Side-chain edits to a minibinder against a prolyl-tRNA synthetase associated domain

The target is a prolyl-tRNA synthetase associated domain-containing protein from Hyphomicrobiales: MQHQIRTISVTALCAAPLAKSGPRRLFRQASGTMESRMTAASENPRHDPLTRDDLSAFLGELGIEAPTRDHPPVFTVEESKSLRDAIPGGHTKNLFLKDKKGRHFLLTVGEDAVIDLKTIHGLIGASGRVSFGKPEQMMDYLGVVPGAVTAFGVINDRDGAVTLIFDEELMAHDVINAHPLTNAATTSIRTSDMKRFVEATGHSFNVLNLSSQGAT

The starting design is a 72-residue minibinder: MWELVHILEGPLELMQEDNDAIEFLAYLASYGNNPIAIEILRGLKNGKYRIEMILEEIDGEEKNVLYVYKKQ

The predicted pose of the binder on its target:
């Protein structure tokens, strides 16, 4: 069994319990601001993003067999895990990052991979420590919304603005599973065919040892 | 009326001064396909949720803490 998938697992990996014993020292962020920012962040992309059908056609023109399984949206971590357990192969998760120079990176790793976010910049050649990429750039470069981020999104990155990097442990699988530009489906693709796809989009196919635990 | 339904902590070192709670939620949604983060993001857009991100000192460390409220 792949190891745990937890609700708010990334929060648990931050490892700090929310303790009420310390005094509040803070400075603050204005209340209500996030609500306003969310509304503003729904701006249209520069181009209509390519769709799942466009991706399917692109893969078909390359002669790539990559079957897609539709599934309803899941509402709990348990439901998500049950769905993934029913589909063989390496399951992916994605980390969309930016560096101090505004360069963007998409790290595609196995669902159980542990990535040291404090030091990853040295491994991927980023300028300074990385921060989270914004949903606006996620849509603009990859044509996806949060929750649907996928290596397949580079089909939308016509200018090569995103450096795509796969984890070595993930690519040791023969087949990997990724969203086909929507979180309501999963596409299974041979890792050798993922390389062909990435190169056909004009991106470099980069594999690095991003995770110290690999398949744990 | 607003009910507190989630308290989430984030890695301070990745929440630089130009990142905010939306980028953190988008990270959670994409990294591990987190259904709670996806639901919160959708609910912010339609007014079902409110969020407040506060920098707190907890056990001697400064942490960004995200408070998520749901409309009753």
């Amino acid at each position: 069994m792949q190891h745990q998938i937890r609700t708010i697992s990334v929060t648990a990996l931050c490892a700090a319990p929310l303790a009420k014993s310390g005094p509040r020292r803070l400075f603050r962020q204005a209340s209500g601001t996030m609500e306003s920012r969310m509304t503003a962040a729904s701006e249209n992309p520069r181009h209509d993003p390519l769709t799942r059908d466009d991706l399917s056609a692109f893969l078909g023109e390359l002669g790539i067999e990559a079957p897609t399984r539709d599934h309803p949206p899941v509402f709990t971590v348990e439901e998500s895990k049950s769905l993934r357990d029913a589909i063989p192969g390496g399951h992916t998760k994605n980390l969309f990052l930016k560096d101090k120079k505004g360069r963007h990176f998409l790290l595609t790793v196995g669902e159980d991979a542990v990535i040291d976010l404090k030091t990853i910049h040295g491994l991927i050649g980023a300028s300074g420590r990385v921060s989270f990429g914004k949903p606006e750039q996620m849509m603009d470069y990859l044509g996806v919304v949060p929750g649907a981020v996928t290596a397949f999104g580079v089909i939308n990155d016509r200018d090569g603005a995103v450096t795509l990097i796969f984890d070595e442990e993930l690519m040791a699988h023969d087949v990997i599973n990724a969203h086909p530009l929507t979180n309501a489906a999963t596409t299974s693709i041979r890792t050798s065919d993922m390389k062909r796809f990435v190169e056909a989009t004009g991106h470099s196919f980069n594999v690095l040892n991003l995770s110290s635990q690999g398949a744990t | 009326m607003w009910e507190l339904v989630h308290i989430l902590e984030g890695p301070l070192e990745l929440m630089q001064e130009d990142n905010d709670a939306i980028e953190f939620l988008a990270y959670l949604a994409s990294y591990g396909n987190n259904p709670i983060a996806i639901e919160i993001l959708r609910g912010l857009k339609n007014g079902k949720y409110r969020i407040e991100m506060i920098l707190e000192e907890i056990d001697g460390e400064e942490k960004n803490v995200l408070y998520v409220y749901k409309k009753q």

The site combines hydrophobic target residues, including L95, L117, V130 and F132, with the positive charges of R37, K98 and K134. A binder loop runs along target residues 130 to 132 and leads into the first helix, which reaches target P146 and G147. The second helix meets target V74, F75 and T76, and the second strand lies against target F27. All structures and changes in binding described here are computed, and none has been checked by experiment.

Round 1. With Q16→D in the binder's loop, predicted affinity rises sharply over the starting design. Glutamine only rests against target S131, whereas aspartate also hydrogen bonds to it and takes over the salt bridge to target K98 from binder D18. Binder L14 gains a backbone hydrogen bond with target F132, and binder E23 a salt bridge with target R37. The short acidic side chain seems to seat the loop better, and the edit is kept.

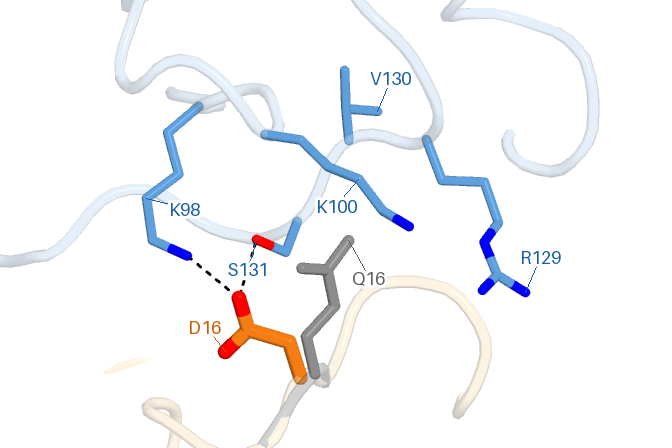
Q16→D near target K98 and S131, with the old side chain in gray, the new one in orange and target residues in blue. Each close-up shows one of several predicted models, with close polar atoms joined by dashes; only those that persist from model to model count as bonds in the text.

Round 2. D20→S in the loop comes with I22→L in the first helix, and predicted affinity falls below that of the best design so far. Serine loses aspartate's salt bridge to target R37. Isoleucine sits against target M34, R37, M38 and P135, but leucine retains only P135 as the binder shifts. Either loss could be responsible, and neither edit is kept.

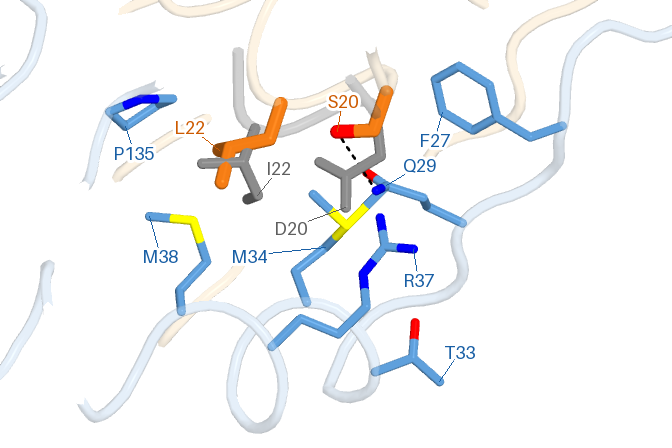
D20→S and I22→L, shown with target M34, R37, M38 and P135.

Round 3. A21→T and E23→K, both in the first helix, send predicted affinity far down. Binder A21 only grazes the target, while E23 forms salt bridges with target R37 and K134. A lysine facing those positive charges is the likelier problem, but the edits are not separated, and the modelled placement is too uncertain to show new contacts. Both are dropped.

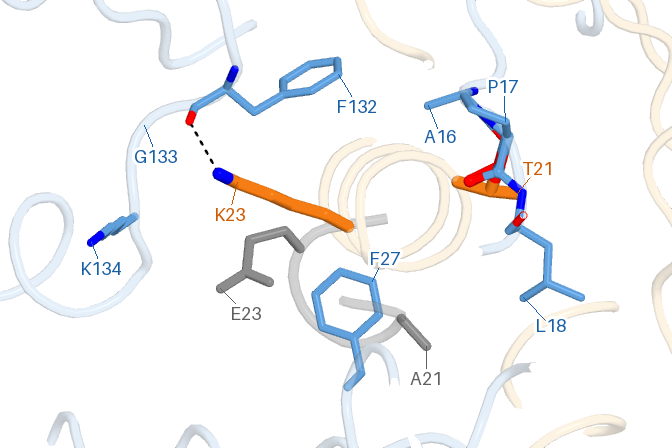
A21→T and E23→K, shown with target F27, F132, G133 and K134.

Round 4. The loop edit M15→Y lowers predicted affinity. Tyrosine lies against target F132 as methionine does, but the binder moves, and its E13, D16 and I22 lose packing against target L117, S131 and M38, respectively. The stiff ring may be harder to accommodate than flexible methionine, which stays.

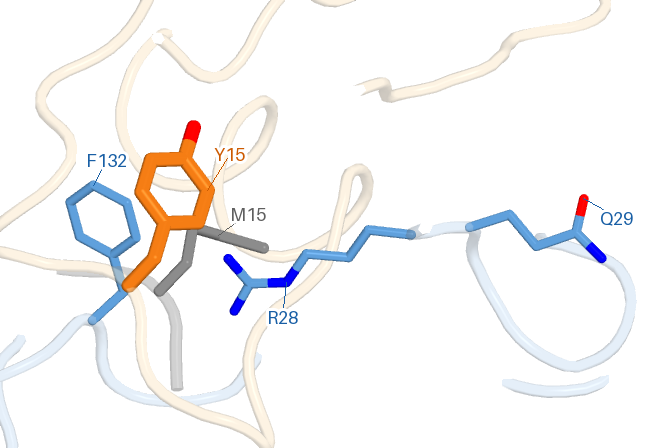
M15→Y beside target R28, Q29 and F132.

Round 5. After I22→D in the first helix, predicted affinity falls. Aspartate gives up isoleucine's contacts with target M34, R37 and M38 and scarcely reaches P135. The binder shifts, and its D20 and E23 both lose their salt bridges to target R37. This largely greasy patch appears to need a hydrophobic partner despite the arginine, so isoleucine remains.

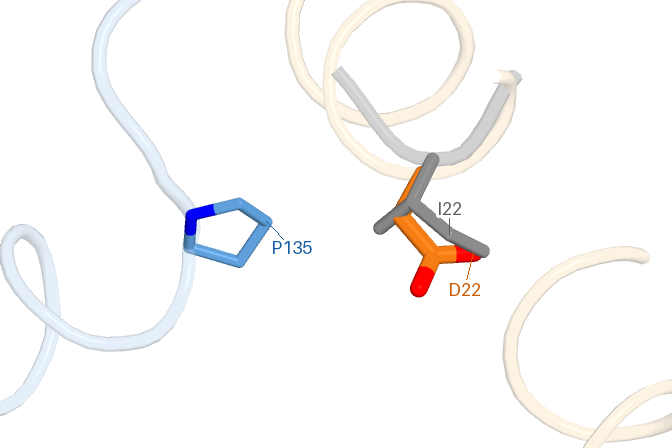
I22→D near target P135, with the old binder overlaid on the new pose.

Round 6. E56→P in the second strand leaves predicted affinity about level. Glutamate touches target R24, while proline finds no lasting partner. As the binder shifts, its E52 leaves target R28 and its N19 settles against target F132. These changes may be minor or may offset each other, and the edit is not adopted.

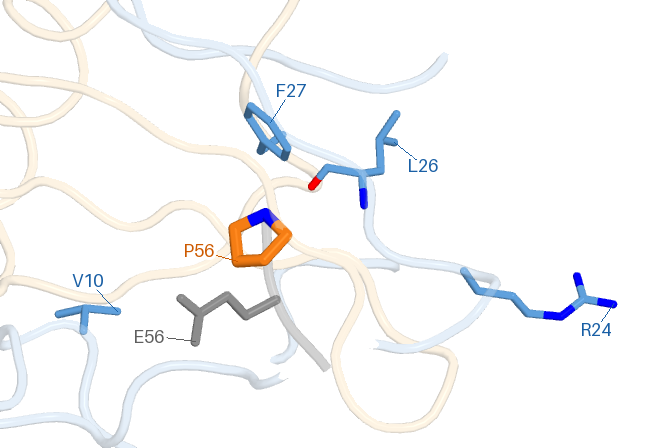
E56→P, shown with target V10, R24, L26 and F27.

Round 7. Y31→R in the first helix brings a steep fall in predicted affinity. Tyrosine fits against target K93, N94, L95 and I115, and its backbone hydrogen bonds to that of N94. The arginine variant cannot be placed reliably, so its contacts are unknown. Trading a broad ring for a positive charge beside target K93 is plausibly costly, and tyrosine stays.

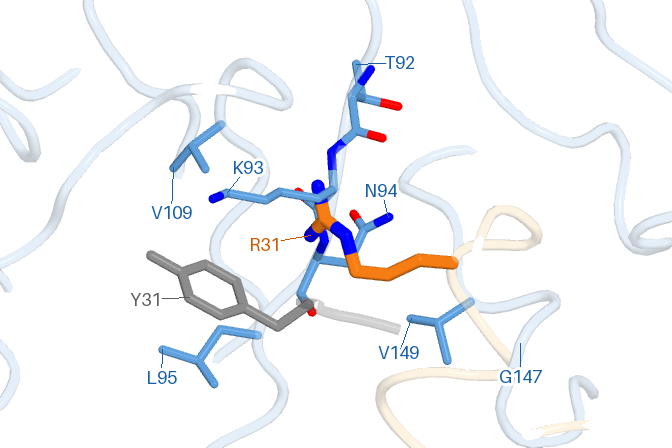
Y31→R near target K93, N94 and L95, with the variant overlaid on the earlier design's pose.

Round 8. I54→F and E57→Q go into the second strand together, and predicted affinity rises. Isoleucine touches only target L26, whereas phenylalanine spreads across R24, R25 and L26. Glutamine brushes target residues 21 to 23, where glutamate has no steady contact. The binder also shifts, bringing its L12 onto target F27 but taking its I22 off target M38 and P135. The larger ring may help, though neither edit is tested alone. Both are carried forward.

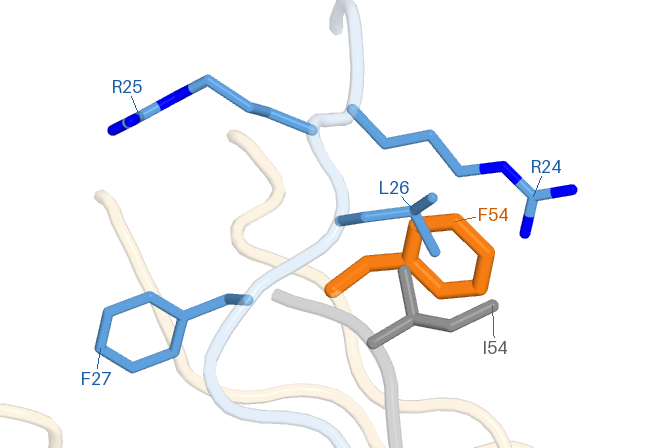
I54→F alongside target R24, R25, L26 and F27.

Round 9. Trimming the loop side chain with L12→A raises predicted affinity. Leucine's contact with target F27 disappears, and alanine makes no steady contact of its own. However, binder I22 regains target M38 and P135, and binder I51 meets target M34, while binder D20 and A21 each lose a hydrogen bond. The benefit looks indirect, perhaps because a smaller residue lets other parts settle. The edit joins the best design so far.

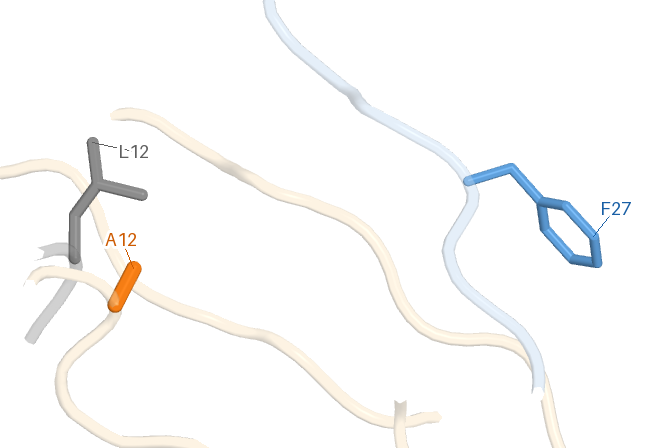
L12→A next to target F27.

Round 10. With A29→L in the first helix, predicted affinity falls a long way. Leucine keeps alanine's contact with target P146 and adds G147, but the binder shifts, and its I38 and L41 lose their hold on target G147 and P146, respectively. The extra bulk seems to displace the second helix from this target loop, so alanine is retained.

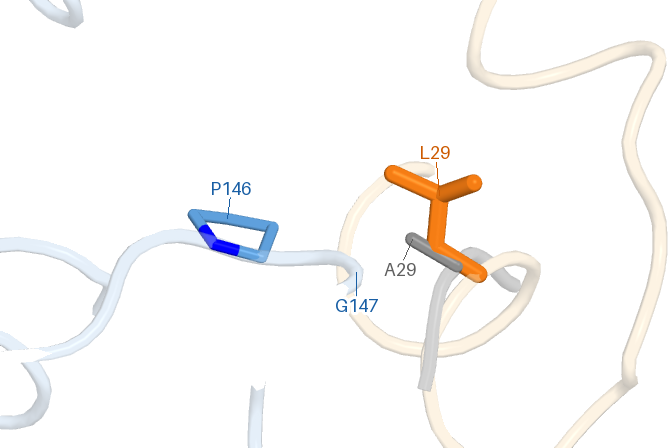
A29→L beside target P146 and G147.

Round 11. D20→P, just before the first helix, causes a large drop in predicted affinity. The salt bridge to target R37 gives way to a glancing contact with target R28, and binder D16 loses its hydrogen bond to target S131. Proline removes a charge and restricts the backbone, which may explain why the disturbance spreads along the loop. The edit is discarded.

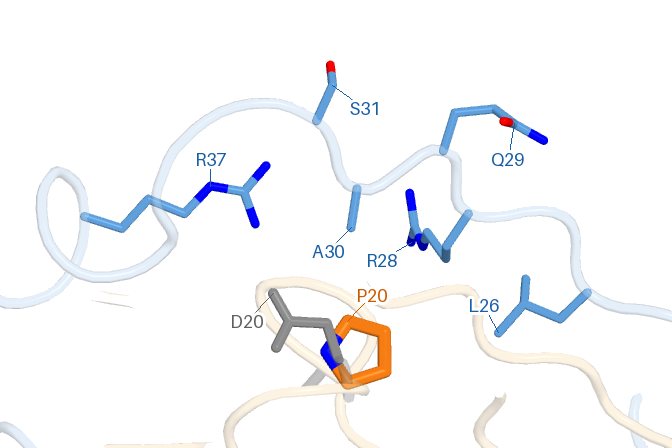
D20→P, shown with target R28, Q29 and R37.

Round 12. On making E13→S in the loop, predicted affinity falls sharply. Glutamate lies along target L117 and K118, while serine only skims target residues 130 to 132. In the shifted complex, binder L14 loses its packing against target V130 and F132 and its backbone hydrogen bond to F132. The longer glutamate probably helps hold the loop in register, and it stays.

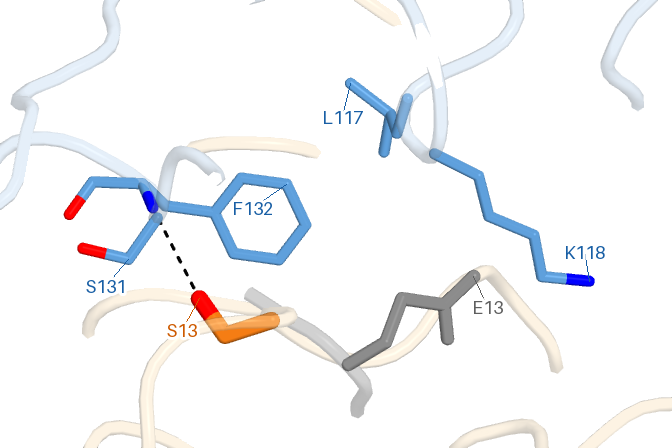
E13→S among target L117, K118, S131 and F132.

Round 13. L14→W, at the next loop position, lowers predicted affinity greatly. Leucine nestles among target L117, V130 and F132. Tryptophan keeps L117 and F132 and reaches target I5, but loses V130 and the backbone hydrogen bond to F132. Binder D16 also cedes its salt bridge with target K98 to binder D18. The ring appears too large for this spot, and the edit is dropped despite new hydrogen bonds from binder Y31.

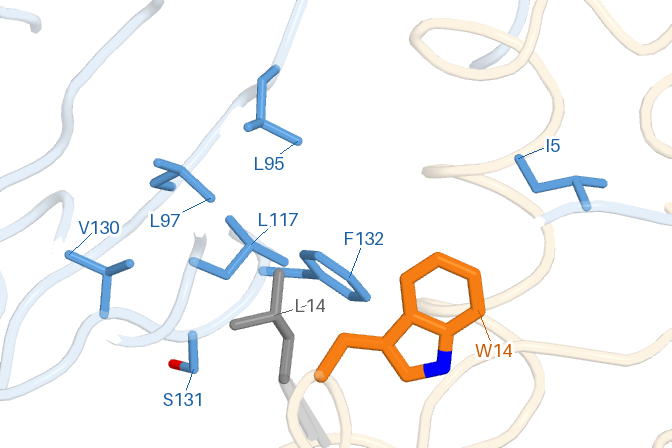
L14→W among target I5, L117, V130 and F132.

Round 14. N33→S, between the helices, is paired with F54→K in the second strand, and predicted affinity falls. Serine turns asparagine's faint contact with target E111 into a hydrogen bond. Phenylalanine, which rests on target F27 in the best design so far, is replaced by a lysine against target L26. The binder shifts, and its L55 loses a backbone hydrogen bond to target R25. The pair alone cannot show which edit is at fault, and neither is kept.

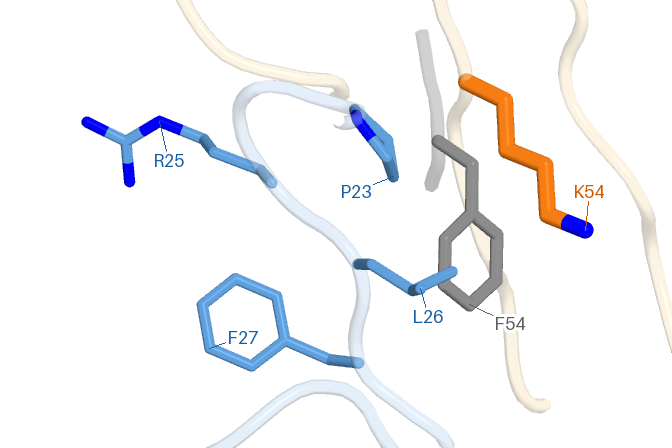
F54→K, shown with target P23, R25, L26 and F27.

Round 15. F54→K by itself also lowers predicted affinity. The side chain again trades target F27 for L26, and binder L55 again loses its backbone bond to target R25. Lysine is therefore enough to produce a fall like the previous one. The aromatic ring may help keep the binder and target strands paired, and it is retained.

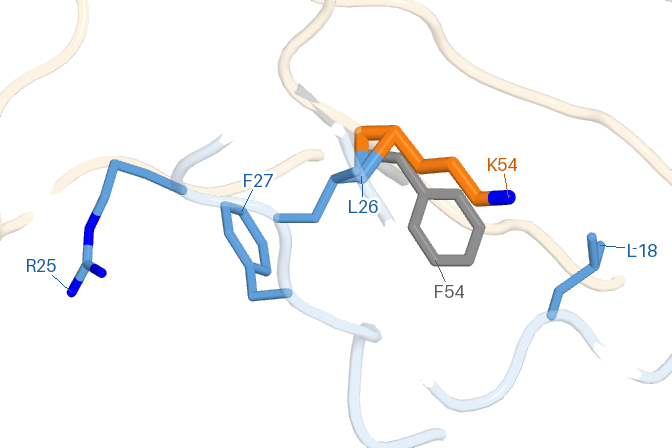
F54→K, shown with target L18, R25, L26 and F27.

Round 16. With R42→G in the second helix, predicted affinity is essentially unchanged. Arginine hardly reaches target N183, and glycine has no consistent contact. The binder shifts and swaps some contacts, with its L41 replacing its I51 against target M34. This arginine seems to contribute little to the interface, but the edit brings no gain and is left out.

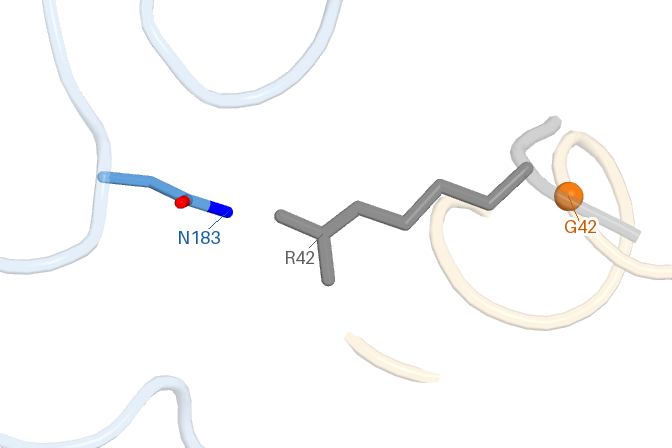
R42→G near target N183.

Round 17. M15→Y returns, now in a binder carrying A12, F54 and Q57, and predicted affinity falls. This time tyrosine leaves methionine's partner, target F132, and leans on target R28. Since tyrosine fares worse whether or not it touches F132, a poorer fit of its shape within the loop is a more consistent explanation than that lost contact. Methionine stays.

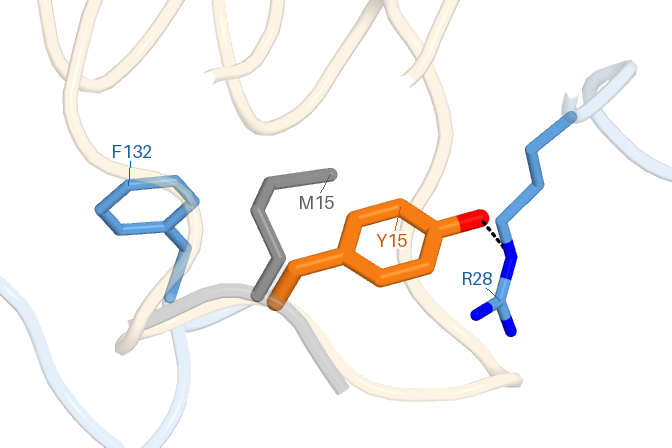
M15→Y beside target R28 and F132.

The best design overall carries L12→A, Q16→D, I54→F and E57→Q: MWELVHILEGPAELMDEDNDAIEFLAYLASYGNNPIAIEILRGLKNGKYRIEMFLEQIDGEEKNVLYVYKKQ

Its predicted affinity is far above that of the starting design, and its interface is modelled with confidence.

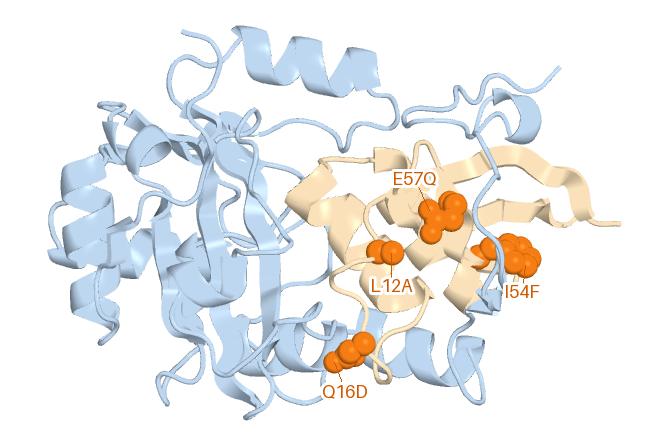
The whole final complex, with the target in pale blue, the binder in pale orange and side chains that differ from the start as orange spheres.

The predictions favor a binder whose loop fits closely along target L117 and residues 130 to 132. That means a long side chain such as glutamate at binder position 13, leucine at 14 and flexible methionine at 15, with a small residue at 12. They also favor acidic side chains opposite the target's positive charges: binder D16 facing target K98, D20 facing R37, and E23 facing R37 and K134, although the evidence for E23 comes from a paired edit.

Beyond the loop, the models prefer hydrophobic isoleucine at binder position 22 against target M34 and M38, and small alanine at 29 against target P146. Aromatic rings suit position 31, against target residues 93 to 95, and position 54, against target F27. The changes to avoid are extra bulk at binder positions 14, 15 and 29, a short serine at 13, proline at 20, and charged replacements like those tried at 22, 31 and 54.